Substitutions in a minibinder designed against an actinomycete 2'-5' RNA ligase family protein

The target was a 2'-5' RNA ligase family protein from Actinomycetes.

Target sequence: MSTSTIDVVTLLPGPVREQALRLGENLRGRMVAAGIEPAFALGSPFPGAGRHGVCEPHVSLLMLEVGTADIPDAVAALADIARARAPFAAIGEYVAHNPQGAPELFFKVSAEWRELQRAVIDRIEPLRRGRLRPADPAGHSVAALIRTSADPDQVRQLSRYGYDEVYEEAADRFRPHVTLAWPAMRRESVDLSDVSADGLDHVVSEVAVAAMRPYGTCTKILSRKQLIG

Starting binder sequence: MDDREEAESLLKSLARYQKWYLGGRATEEDRREAREFLREAERALEEEVRRVAGDPDPERRARALRRLAQRLFNRFERRFRDRRRR

Backbone model:
């Protein structure tokens, strides 16, 4: 049976989405000027993606490997979650690079963020049936991370959820963020000093199931739901 | 929000970022140095709370804390990235 890597995400409302595209384009320009090849462009097709839309700015809640035939069940579960939950504030806290040099804007982790992620995990994670994604956004084998990581919280979360950015009372690894750009080949970092941490403040009102592509990009939105709770 | 609560929140975010950034390939030495950095960051944020306490404008105080926190995120990243390149 075929499987798919999907991402359950929040999406940005129109004006904030456009701001994310502007920030991404500025940072991509900075990369190009420094001789760093960008891996993708927010608002543009991912290379080789064809007619599946553009790289959509988003906040990941859970990435997972599912049977392709189980995607409708994930969509139905997300619809139930969206009906039960009200929109809430996403408040930017800081900007930083990931270990591969990708600039990211991070939101304060509020109770509402944690509760949304928990709902997604409770309802959607079981659909993976113990499957692991072949790789994380950086291209690292998830199975190899479980075998070799010296971080026991990472190993436990990957084993338990298939995903290692989960809120837990004892081991909070949840870091809601938007990835703005990503260097394709080099782990060099471009300057972020002029990116305001509050530049993407918004009301979270829309969740989605998306097909994932490399670097954690989401270009095919399989379903979108409004939080109406 | 009072300034101490804001500083504590920023410190928690830095701690979470450190752990994630270092990842599962971090050595025990890396983890020890990160804990020391976090203690330095805590002291810096406490000092900043005291430094801005005389400013009556709560927005200016909060901005000062957030600017310091952003510098701490930047400093962490430089210290640990440069160390790994050796």

All structures and outcomes below were predicted computationally, and none was tested experimentally.

The first variant, Y17F/R31K/R78E, was predicted to bind much more weakly than the starting design, which remained the parent. Binder Y17, in helix 1, had rested against target Y94 and A96 and hydrogen-bonded to the H97 backbone, a bond phenylalanine cannot make. Binder R31 (helix 2) and R78 (helix 3) had no stable contacts. The variant could not be placed reliably on the target.

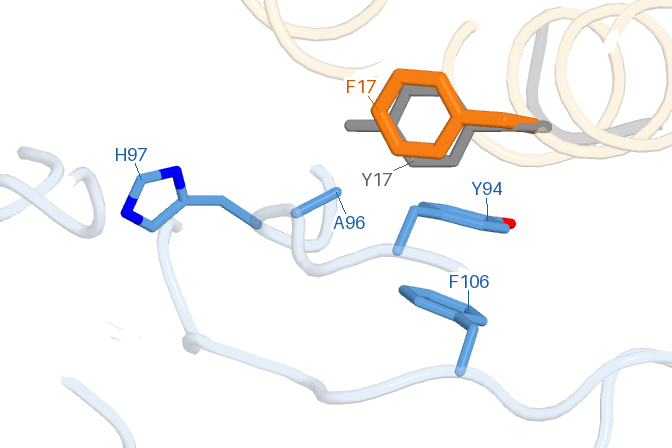
Y17F near target Y94, A96 and H97, with the variant overlaid on the parent pose (old side chain gray, new orange, target residues blue). Here and below, any dashes link polar atoms that lie close in one sampled model; the discussion ignores those that don't recur across predictions.

E6Q/Y17K/F73D ranked far worse and also lacked a dependable binding mode. It removed the charge that paired binder E6 (helix 1) with target K108, and replaced the aromatic rings of Y17 and F73 (helix 3) with charged groups. Both rings had lain against target Y94, a surface probably ill suited to burying charge.

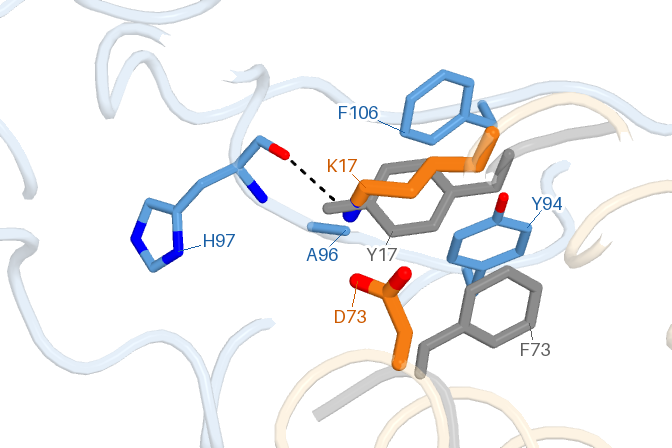
Y17K and F73D beside target Y94, A96 and H97.

Predicted binding was reduced by E6D/K19H/W20G, all in helix 1. The shorter D6 only grazed target K108, and H19 lost the lysine's salt bridge to target D153. Glycine left no side chain to cover target N98, P99 and R175 as W20 had. Any of these losses could have contributed.

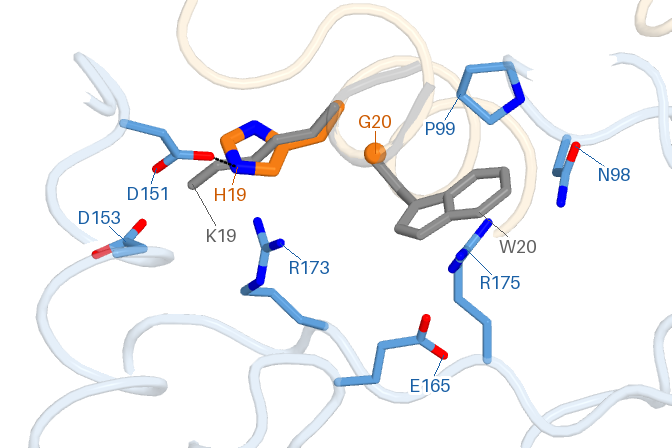
W20G and K19H among target N98, P99, D153 and R175.

E6N/K19P/R81F also scored below the parent. The salt bridges to target K108 and D153 were again lost, and proline, lacking a backbone NH, may have strained helix 1. In the binder's C-terminal loop, F81 settled against target E188 where arginine had only brushed S189, evidently without compensating.

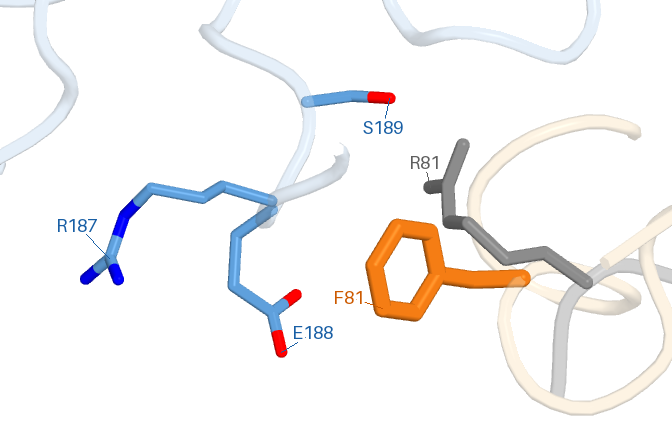
R81F near target R187, E188 and S189.

D2S/Y17F/R31K was predicted to be very harmful, and no reliable complex emerged. Binder D2, near the N terminus, had no lasting target contact, so Y17F was again the only substitution at the interface.

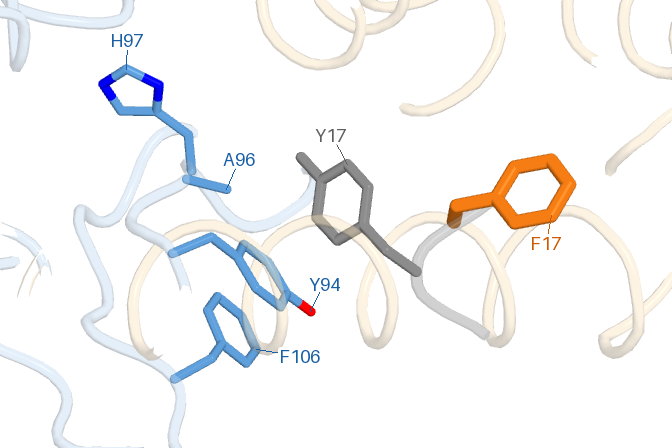
Y17F beside target Y94, A96 and H97, with the variant superposed on the parent pose.

Y17M/W20E/R31M ranked far worse, and the binder shifted. Flexible M17 made only glancing contact with target Y94 and A96, while M31 stayed off the interface. E20 kept contact with target P99 and formed a salt bridge with R175 but no longer covered N98. The charge pair apparently could not make up for the missing rings.

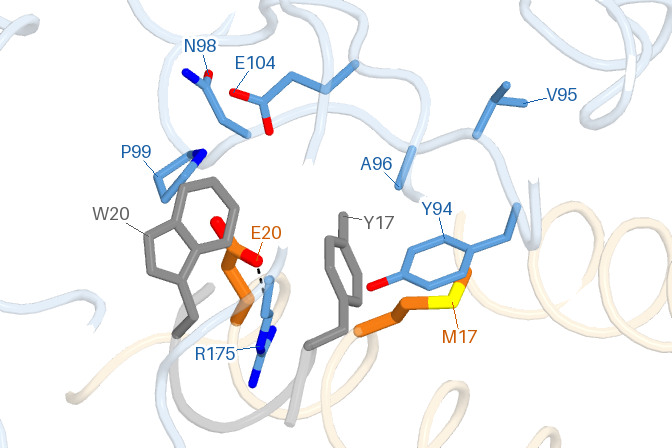
W20E and Y17M with target Y94, A96, P99 and R175.

W20D/G23L/F73Y was predicted to bind more weakly, also in a shifted position. D20 paired with target R175 but gave up the packing on N98 and P99, and binder K19 lost its bridge to target D153. L23, in the loop after helix 1, gained contact with target D151, and Y73 stayed against target Y94. Charge again seemed a poor replacement for a broad ring at position 20.

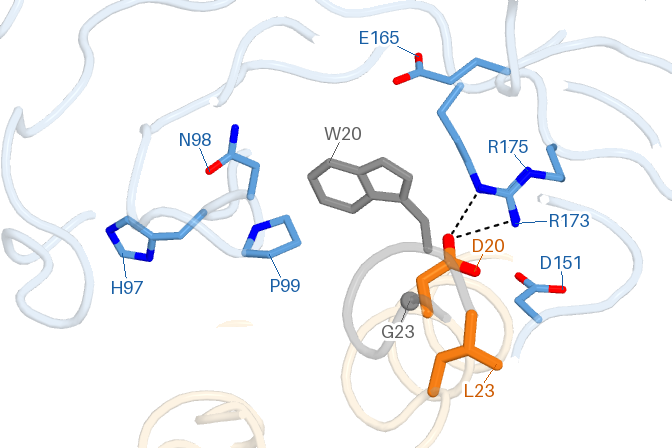
W20D and G23L near target P99, D151 and R175.

D2S/W20F/R31K scored above the starting design and became the parent. F20 retained packing on target P99 and R175 and exchanged N98 for E165, while binder R16 gained contact with target R173. S2 made no stable contact and K31 merely skimmed target A150, so the smaller ring was the likeliest, though not isolated, source of the gain. Because D2S and R31K were tolerated here, the earlier result with D2S/Y17F/R31K pointed to Y17F.

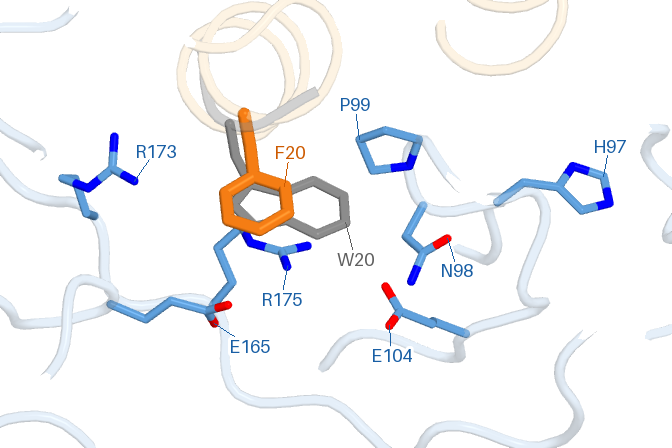
W20F among target N98, P99, E165 and R175.

Against this new parent, G24P/E47R/E77N greatly reduced predicted binding. Binder E77, in helix 3, had packed against target H97 and hydrogen-bonded to its side chain and backbone, whereas the shorter N77 scarcely reached it. P24, in the loop after helix 1, traded glycine's backbone hydrogen bond to target A150 for packing on A150 and D151. Position 47, in helix 2, remained uninvolved.

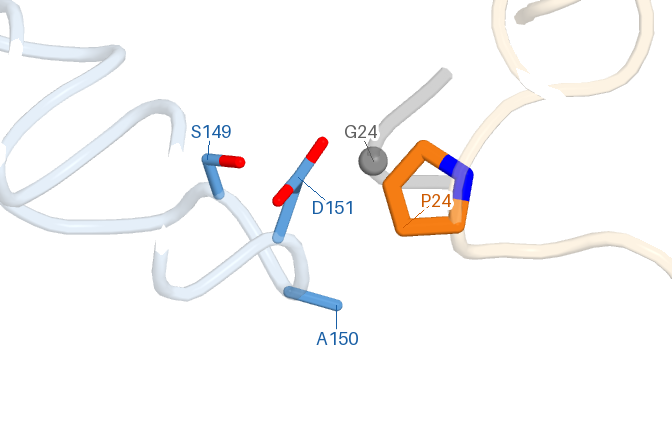
G24P next to target S149, A150 and D151.

E6D/Q70L/R81L scored far below the parent and yielded no trustworthy placement. Binder Q70, in helix 3, had lain against target Y94 and hydrogen-bonded to the V95 backbone. Leucine cannot satisfy that polar group, and D6 may have been too short for target K108. Binder R81 had made no stable contact in this parent.

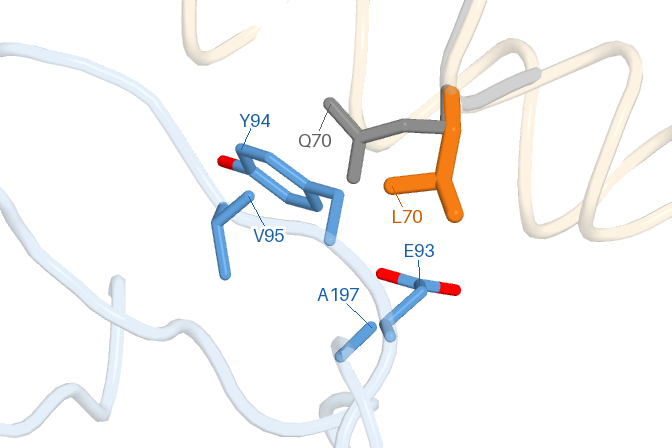
Q70L near target Y94 and V95, with the variant overlaid on the parent pose.

Y17H/A69L/R85G left predicted binding essentially unchanged and was not adopted. H17 only lightly touched target Y94, A96 and H97, and binder Y21 lost its packing on target N98 and P99. L69, in helix 3, added contact with target E93 and Y94. In the C-terminal loop, G85 removed both packing and a like-charge approach to target R187. Gains and losses may have balanced, and the hydrogen bond from Y17 was evidently dispensable in this setting.

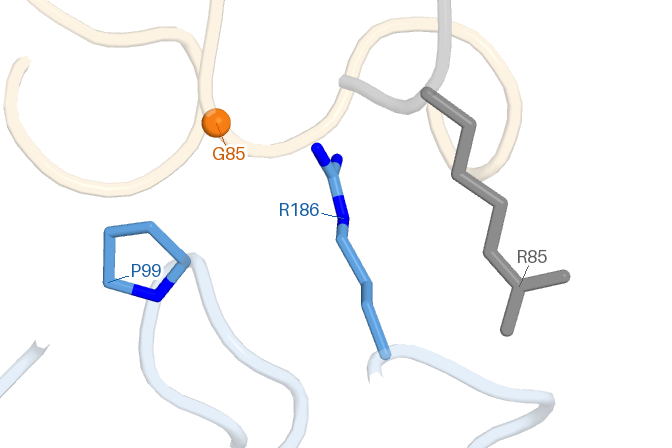
R85G near target P99 and R186, with the parent overlaid on the variant pose.

F20W/F73I/E77L was predicted to be harmless but no better, so the parent was kept. W20 recovered contact with target N98, I73 packed against target Y94 and A96, and L77 covered target A96 and H97 without glutamate's hydrogen bonds. The binder shifted, bringing its S13 and L14 against target Y94. Nonpolar packing may thus have substituted for polar bonds at position 77.

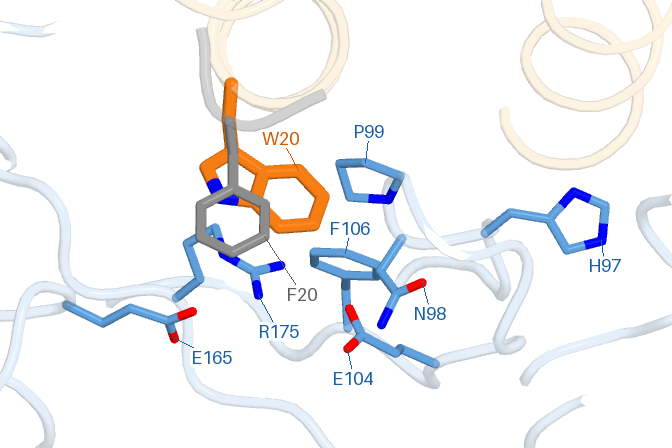
F20W with target N98, P99, E165 and R175.

S9Y/L10N/R16F, all in helix 1, ranked far worse. Y9 gained packing on target E93 and K108 and hydrogen bonds to E93 and the V109 backbone, but N10 largely lost leucine's contact with E93. F16 lay against target R173 and R175 without arginine's salt bridge to D172 or its hydrogen bond to the F174 backbone. Binder K19 also lost the bridge it made to target D151 in the parent.

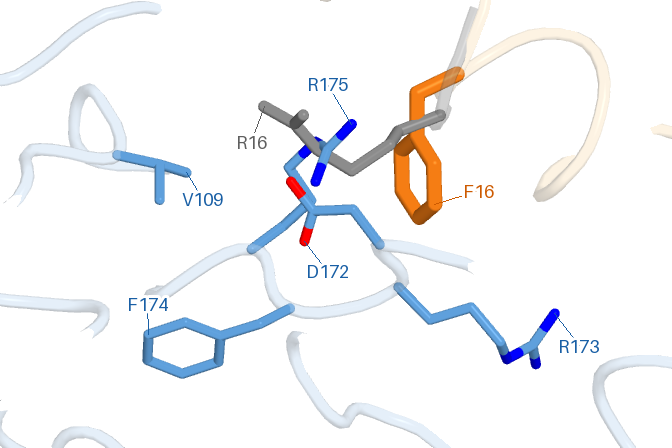
R16F among target D172, R173, F174 and R175.

R16E/N74M/E77D was predicted to bind far more weakly. E16 reversed the charge beside acidic target D172 and made little contact. In helix 3, D77 lost the hydrogen bonds to target H97, suggesting that the right charge was insufficient without glutamate's reach. M74 replaced a slight touch on target V95 with packing on H97, D191 and L192, but did not rescue the variant.

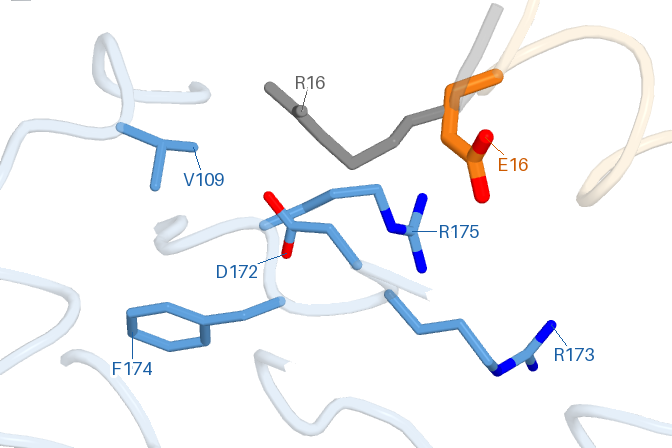
R16E near target D172 and R175.

Predicted binding fell sharply with S13R/Y21F/N74A, and the binder took a different pose. Binder S13 had hydrogen-bonded to target E93, whereas the bulkier R13 bonded to that residue's backbone and packed against it. F21, in helix 1, lost tyrosine's contacts with target N98 and P99, and A74 met target S193. Crowding at position 13 was a plausible but unproven cause.

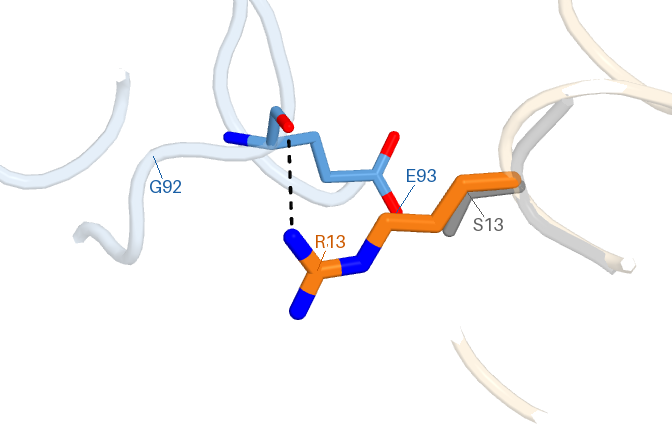
S13R beside target G92 and E93, with the parent superposed on the variant pose.

E6K/K31R/R84W was predicted to be strongly harmful. K6 put a positive charge where glutamate had paired with target K108, and the contact disappeared. W84, in the C-terminal loop, kept the packing on target P99 but lost a backbone hydrogen bond to R187, along with the like-charge approach. R31 made no stable contact.

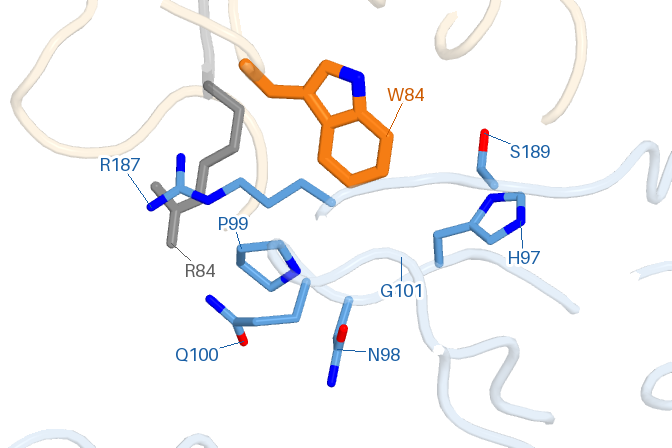
R84W near target P99, R187 and S189.

Y17H/G24P/R85G was predicted to bind more tightly and replaced the parent. H17 sat loosely by target Y94, A96 and H97, P24 brushed target S149, A150, D151 and Q154, and G85 removed a positive charge near target R187. Binder R16, F20 and E77 gained packing on target R175, R173 and A96, respectively. The contacts did not clearly explain why this combination outranked Y17H/A69L/R85G. Tolerance of P24 here suggested that E77N had been the main liability in G24P/E47R/E77N.

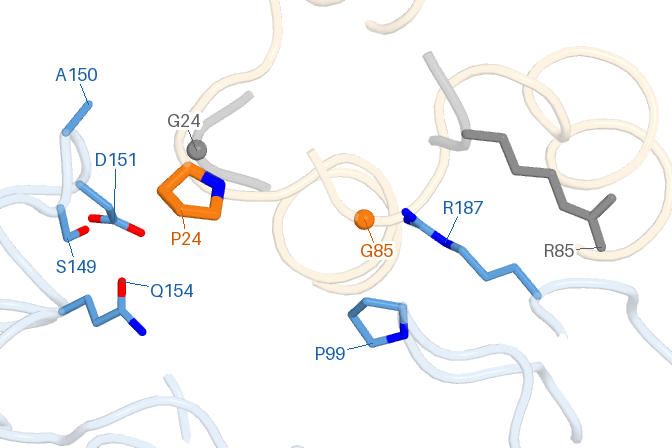
R85G and G24P near target A150, D151 and R187, with the parent overlaid on the variant pose.

This variant was the best overall, carrying D2S/Y17H/W20F/G24P/R31K/R85G. It ranked far better than the starting design, and its interface was predicted with confidence.

Final binder sequence: MSDREEAESLLKSLARHQKFYLGPRATEEDKREAREFLREAERALEEEVRRVAGDPDPERRARALRRLAQRLFNRFERRFRDRRGR

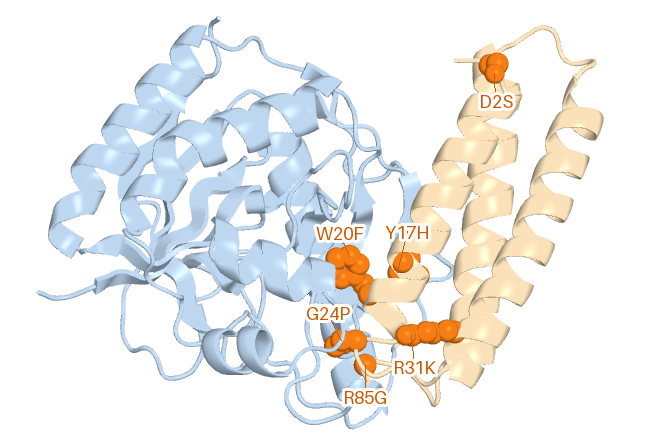
The final complex, with the target pale blue, the binder pale orange and side chains differing from the start as orange spheres.

The predictions favored a binder that laid helices 1 and 3 against target residues E93 to H97, although no substitution was tested alone. In helix 3, they favored Q70 bonding to the target V95 backbone, a hydrophobic residue at 73 against target Y94, and E77 reaching target H97. Leucine at 77 was tolerated in one combination, whereas the shorter asparagine and aspartate accompanied large losses.

In helix 1, the favored residues were E6 opposite target K108, L10 and a small polar S13 at target E93, R16 along target R173 and R175, and K19 facing target D151 and D153. Position 20 was best served by an aromatic ring against target R175, and position 17 by tyrosine or histidine. In the C-terminal loop, the best design kept R84 against target P99 and R187 and had no charge at 85. The predictions argued against phenylalanine, lysine or methionine at 17, glycine or an acid at 20, and removing or reversing the charges at 6, 16 and 19. New contacts at the margins generally did not offset losses at these positions.